Nanobody substitutions against a Streptomyces DUF952 protein

The surface that the nanobody covered on this Streptomyces DUF952 domain-containing protein ran from a helix and loop near the N-terminus to the strands and tail at the C-terminus. It mixed exposed hydrophobic side chains with charged ones. All structures and binding effects described here were computed, and none is an experimental result.

Target sequence: MIFHVVPLDDWLLAPDRPYSPRVLAEGGFIPCTAYESQALAIADTRFREAVGPVMTLMIDEHRLDARLRWEPSPQIYGRINRSAVAGMLEVERDHEGRALALAVWS

Starting nanobody: QVQLQESGGGLVQAGGSLRLSCAASGRTSNILLLGWFRQAPGKEREFVAAVFMSGGRPYNADSVKGRFTISRDNAKNTVSLQMNSLKPEDTAVYYCAAYYDDIEEPQIVWYWGQGTQVTVSS

The predicted pose of the binder on its target:
């Protein structure tokens, strides 16, 4: 299981196509984390100003169509097929955008 | 699996209102988000509004904020989209959509309704 932080509205764009974030186009890969705590830290540092819900994708690496490399953190070299997402966690944020916790949907 | 049934589409003049409804049936306990996308001719399907099934929190696309209101009835797994101050650019097929946690092959997938046409004339 690997983790990737996305704004919900970005995830909802073009739902019929594999997910293709700007970071993929700009850097050639999608940076991921091996642990939830690292994903929370990324949400706290890079998504403070995000408008709307911020999510953490739980990605089953065995279902990825794209190549995955560990350098040393997991990096996805391509788009994320929607079927690779096994779950999602919402980033709980305060009114200043600080990432406090990851919450399981239920 | 889950089935989605839309209703409430139609023809309306600019500035008018419509209310769409969507009822979800089947394995509804696994629905995470329930809401609406739309597709205008020659365009890709775009997000309109959804509710988180846990807690009923609404989330609207920027393009419809202040004009569209999504609400839900948890007891019936039903969402309604109140569309006010309609504009010609709101003309589209509106699809009910469920973001669903598939128990048999653990993954999260969209289930789509058949769509209902909304036409806004000037």

Numbering is sequential along each chain and follows no antibody scheme. Target residues are marked as such, and all others belong to the nanobody. Each variant was made from the running best, initially the starting nanobody, and compared with it.

Variant 1. L32R/F52N/W110F changed a residue in each CDR. L32 had rested on target W105, F52 on target L8, P53 and W105, and W110 on target L12. Predicted affinity was about the same, and the set was not kept. R32 still met target W105 and F110 covered target L12 and P15, while N52 only grazed the surface. Y59 and I108 lost contact with target L12 and A86, respectively. An aromatic ring at position 52 seemed dispensable, unless the other substitutions masked its loss.

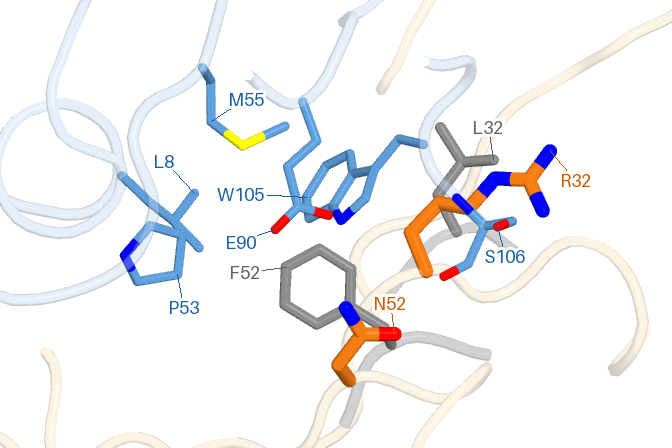
F52N and L32R near target L8, P53 and W105, with old side chains gray, new ones orange and target residues blue. Each close-up shows one of several predicted models, with close polar atoms joined by dashes; the description keeps to bonds found in a majority of the models.

Variant 2. R57H replaced the CDR2 arginine that formed a salt bridge with target E90. The calculation disfavored it, and R57 stayed. The variant could not be placed reliably on the target. Histidine is shorter and mostly uncharged at neutral pH, so it probably could not sustain the bridge.

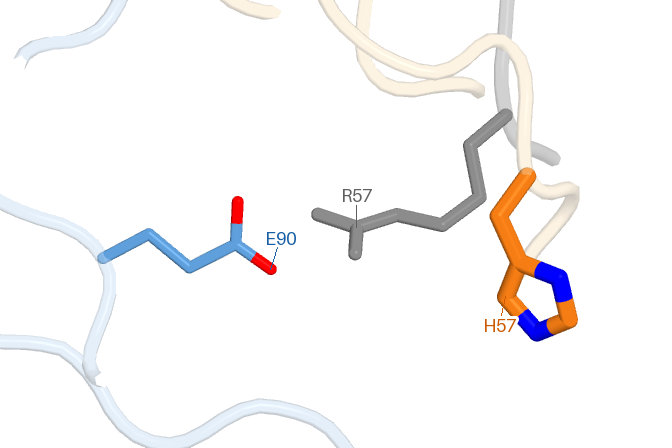
R57H beside target E90.

Variant 3. I108P altered a CDR3 residue that lay against target A86 and G87 and made a backbone hydrogen bond with target V85. Predicted affinity fell sharply, and proline was rejected. No dependable binding geometry emerged. Proline has no amide hydrogen and restricts the backbone, which likely spoiled pairing with the target's main chain.

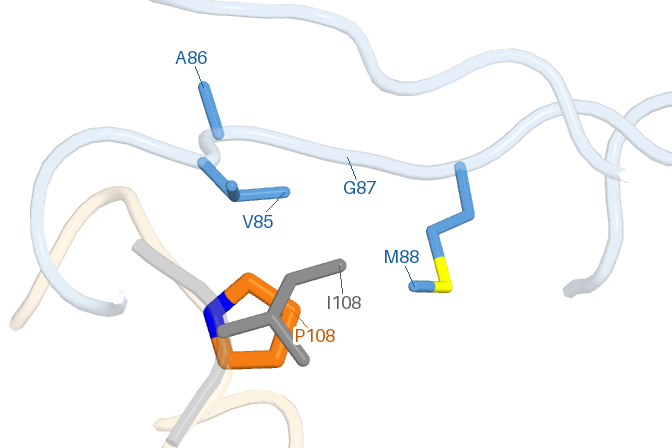
I108P with target V85, A86, G87 and M88.

Variant 4. L33V shortened a CDR1 side chain that leaned on target W105. This was expected to be a much weaker binder and was set aside. Its position on the target was uncertain. Valine is also hydrophobic but branches closer to the backbone, suggesting that leucine's reach and shape mattered.

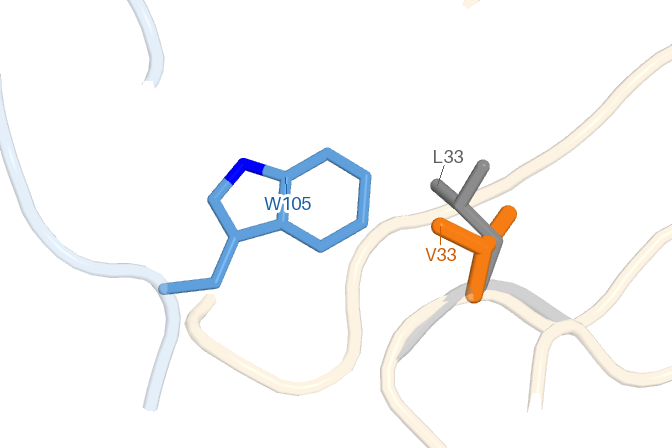
L33V near target W105, with the variant overlaid on the earlier design's pose.

Variant 5. L33Y/F52V/S54T changed the leucine on target W105, the phenylalanine on target L8, P53 and W105, and a CDR2 serine that hydrogen-bonded to the backbone of target S106. The calculation strongly disfavored the set, which was dropped. No trustworthy complex was obtained. A poor fit of tyrosine at position 33 was plausible given variant 4, but the substitutions were not separated.

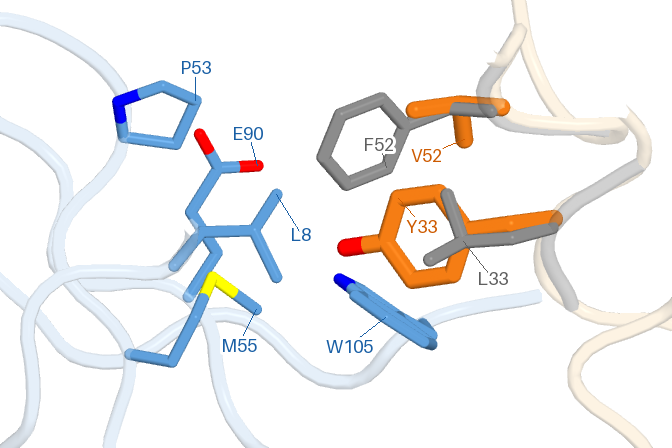
F52V and L33Y near target L8, P53 and W105, with the variant overlaid on the earlier design's pose.

Variant 6. R57K put another positive residue in place of the arginine paired with target E90. It was predicted to diminish binding and was not adopted. The binding mode was unresolved. Charge alone apparently did not suffice, perhaps because lysine lacks arginine's reach and its flat, hydrogen-bonding guanidinium group.

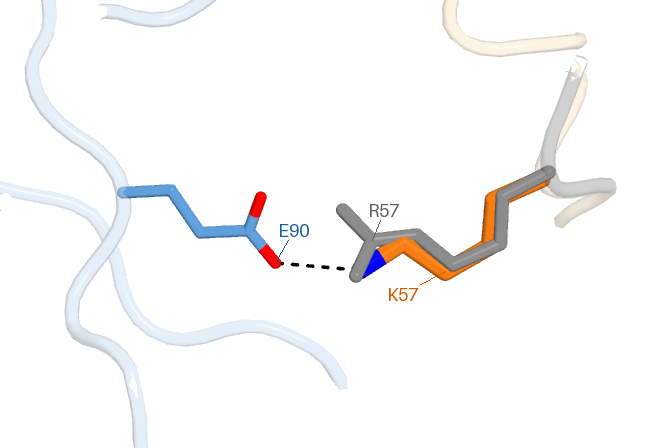
R57K beside target E90.

Variant 7. S54I removed the hydroxyl that bonded to the backbone of target S106. Predicted affinity held roughly steady, so the running best stood. I54 settled against target W105 and S106, while I108 lost target A86. Hydrophobic contact may have offset the missing hydrogen bond, or that bond may have contributed little.

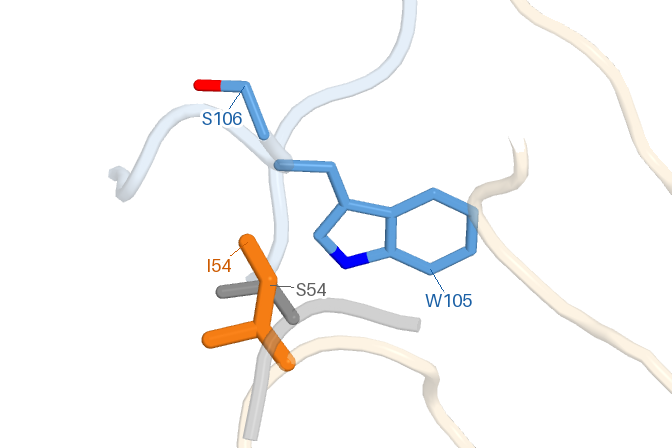
S54I with target W105 and S106.

Variant 8. L33F/S54Q/Y59S replaced the residues on target W105 and S106, along with a CDR2 tyrosine that spanned target L8, L12 and P53. A far weaker binder was expected, and the set was discarded. The model found no convincing placement. Serine could hardly cover the tyrosine's hydrophobic patch, but the loss of L33 was an equally plausible cause.

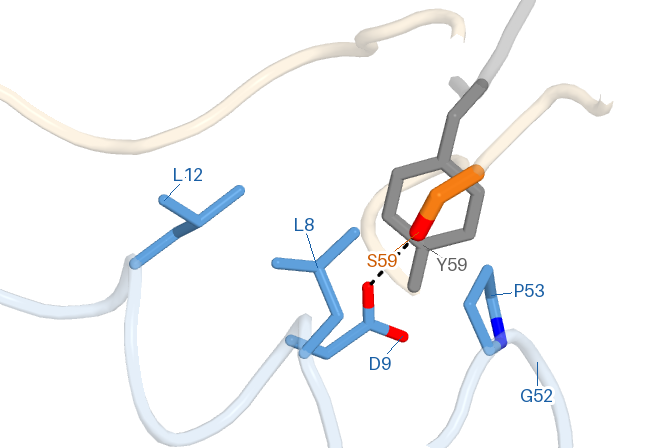
Y59S with target L8, D9, L12, G52 and P53.

Variant 9. F52V/R57N/Q107T changed the ring on target L8, P53 and W105, the arginine bridging to target E90, and a CDR3 glutamine against target S83. Predicted affinity fell, and none was retained. The new contacts could not be assigned with confidence. Losing R57 might have been enough, as in variants 2 and 6.

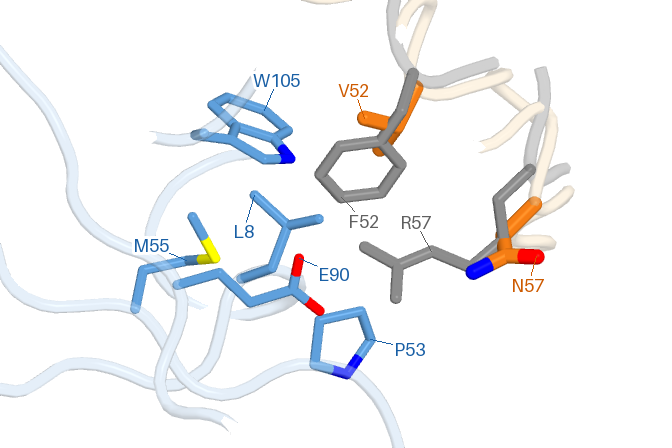
F52V and R57N near target L8, P53, E90 and W105.

Variant 10. D101N neutralized a CDR3 aspartate that only brushed target A86. It was predicted to boost binding greatly and became the running best. N101 made no persistent target contact, and I108 lost target A86, so the contacts did not explain the gain. Removing the charge may have eased repulsion from the target's acidic residues or changed the loop's preferred shape.

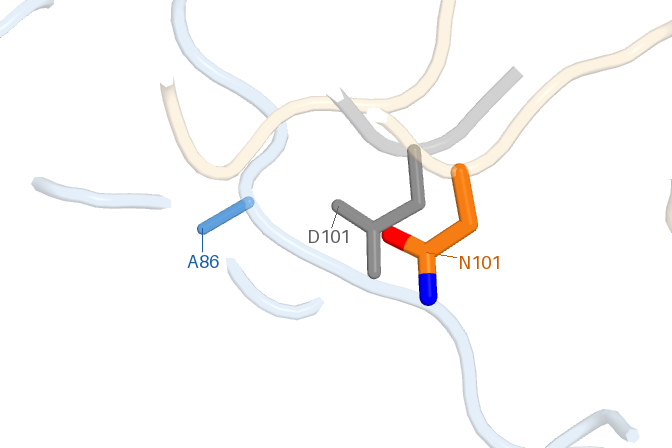
D101N near target A86.

Variant 11. P106N replaced a CDR3 proline whose backbone hydrogen-bonded to target R63. The calculation favored it, and it was carried forward with D101N. N106 kept that bond, and the backbone of neighboring E105 now bonded to target R63 as well. A less constrained loop could probably turn its carbonyls toward the arginine more easily.

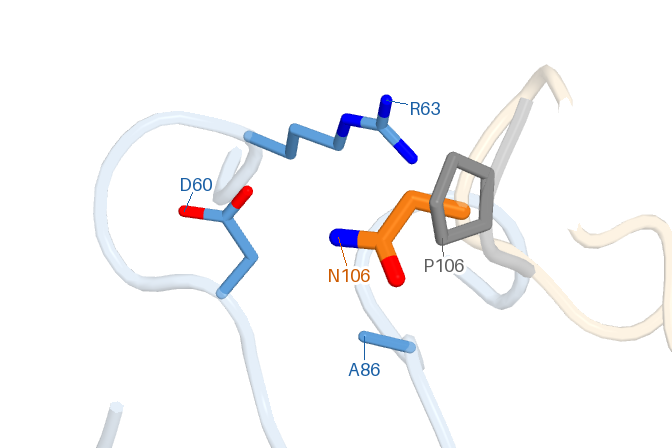
P106N with target D60, R63 and A86.

Variant 12. L32A trimmed a leucine that touched target W105. Predicted affinity was essentially unchanged, and L32 remained in the running best. Alanine still reached the tryptophan. I108 gained target V85 and W105 but lost target M88, and S54 lost its bond to target S106. Bulk seemed unnecessary at position 32, in contrast to the demands of position 33.

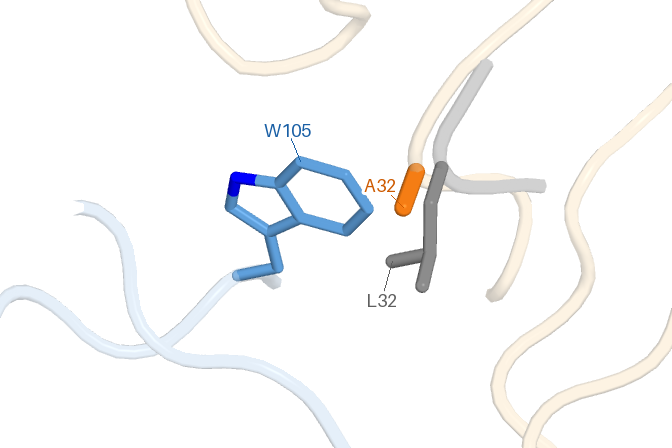
L32A beside target W105.

Variant 13. L32A/S54R/Q107R combined the same trimming near target W105 with arginines in CDR2 and CDR3. S54 had bonded to the backbone of target S106, and Q107 by then only skimmed target R63, S83, V85 and A86. This was expected to be a stronger binder, and all three substitutions entered the running best. R54 hydrogen-bonded to the backbone of target V104, R107 paired backbone to backbone with target A86, and both A32 and I108 met target W105. Since L32A alone had been neutral, one or both arginines probably contributed.

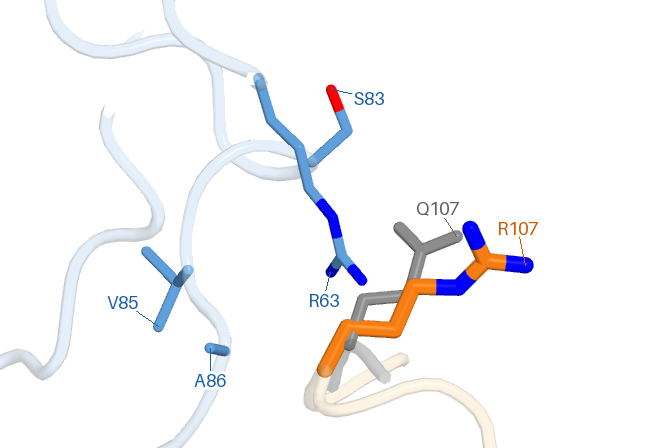
Q107R with target R63, S83, V85 and A86.

Variant 14. F52N/Y59W/Y99W changed three aromatic residues. F52 had covered target L8, P53 and W105. Y59 had lain on target L8, L12 and P53 and hydrogen-bonded to target D9, while Y99 in CDR3 had bonded to target W11 and touched target M88 and W105. Predicted affinity dropped steeply, and the set was abandoned. N52 held only target W105, W59 kept target L8 and P53, and W99 lay against target W11, M88 and W105. Both tyrosine hydrogen bonds vanished, as did the bond from R107 to target A86. Larger rings apparently could not replace the hydroxyls, though no substitution was isolated.

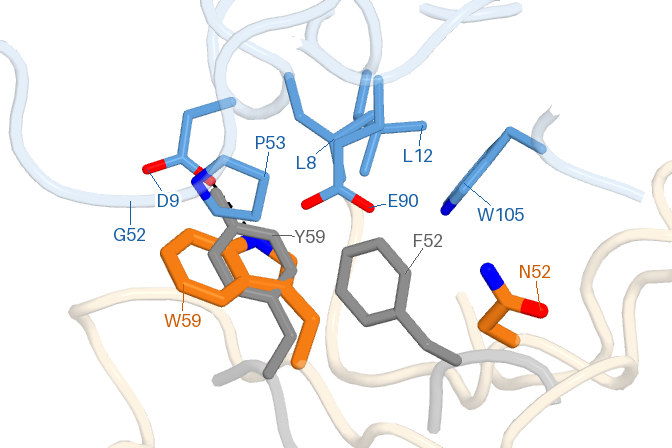
Y59W and F52N near target L8, D9, L12, P53 and W105.

Variant 15. Y59W/Y99N/E105D replaced the tyrosines bonded to target D9 and W11 and shortened the glutamate whose backbone engaged target R63. The calculation disfavored this by a wide margin, leaving the running best unchanged. D105 preserved the backbone bond. W59 touched target L8, D9 and P53 and N99 touched target W105, but neither made a hydrogen bond. As in variant 14, the missing tyrosines were the likeliest cause.

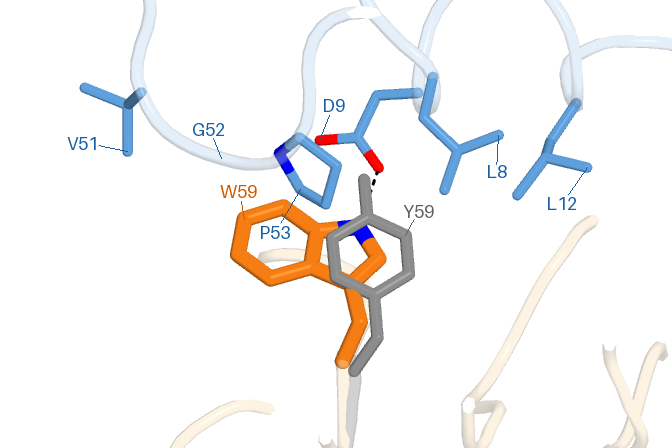
Y59W with target L8, D9, L12 and P53.

Variant 16. F52L/R54Q/R57K changed the CDR2 residues that covered target L8, P53 and W105, bonded to target V104, and bridged to target E90. The set was predicted to diminish binding and was not taken up. L52 retained only target W105, Q54 barely reached target V104 and S106, and K57 had no lasting partner. The lost salt bridge fitted the result for R57K alone, and losing R54 may have added to the cost.

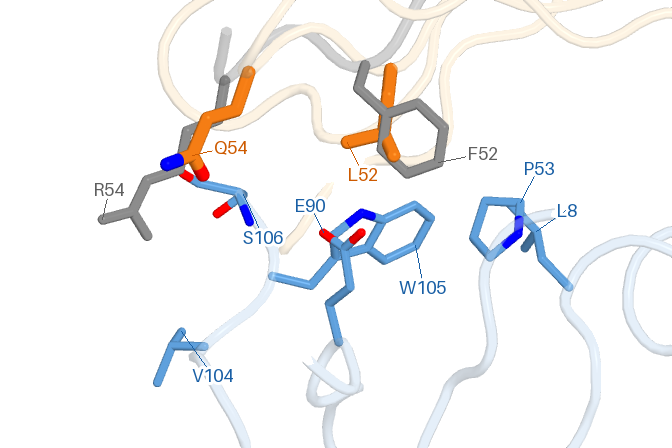
F52L and R54Q near target L8, P53, V104, W105 and S106.

Variant 17. F52I/G56N/I108F altered the ring on target L8, P53 and W105, a CDR2 glycine with no stable target contact, and the isoleucine then resting on target G87, M88 and W105. Predicted affinity rose, and this became the running best. I52 touched only target W105, and N56 had no steady partner. F108 spread over target A86, G87, M88 and W105 and restored the backbone bond with target V85. R54 now formed a salt bridge with target E92 and lay along target A103 and W105. Meanwhile Y59 lost target L12, Y99 lost target W105, and R107 lost its bond to target A86. Broader coverage by F108 and the new salt bridge plausibly outweighed these losses, although no single substitution could be credited.

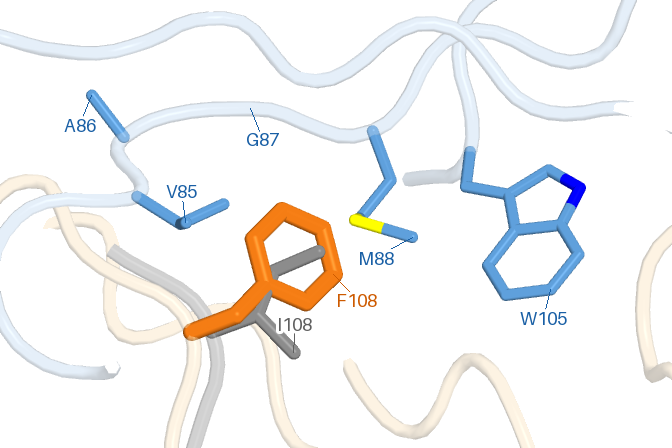
I108F with target V85, A86, G87, M88 and W105.

Variant 17 was the best design overall, carrying L32A/F52I/S54R/G56N/D101N/P106N/Q107R/I108F. Its interface was modelled with confidence, and it was expected to be a much stronger binder than the starting nanobody.

Final nanobody: QVQLQESGGGLVQAGGSLRLSCAASGRTSNIALLGWFRQAPGKEREFVAAVIMRGNRPYNADSVKGRFTISRDNAKNTVSLQMNSLKPEDTAVYYCAAYYNDIEENRFVWYWGQGTQVTVSS

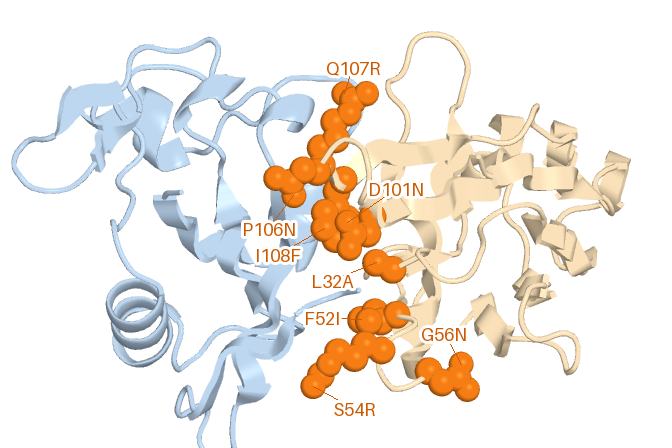
The final complex, with the target pale blue, the nanobody pale orange and side chains that differ from the start as orange spheres.

Overall, the predictions favored hydrophobic cover for target W105, with leucine at position 33 and, in the best design, isoleucine at 52 and phenylalanine at 108. Positions 32 and 52 appeared to accept smaller side chains. Arginine at 57 suited target E90, and arginine at 54 could reach target E92. Tyrosines at 59 and 99 combined ring contact with hydrogen bonds to target D9 and W11, though they were only ever replaced alongside other residues. In CDR3, the calculation preferred neutral asparagine at 101, asparagine over proline at 106, and a backbone able to bond with target R63 and V85.

W110 and framework F37, F47 and W112 covered target L12 and P15, while E44 and R45 paired with target R17 and D16. The framework positions were never varied, so their importance was untested. The predictions argued against proline at 108, a return to aspartate at 101, and the replacements tried for L33, R57 and the two tyrosines, even conservative ones such as L33V and R57K.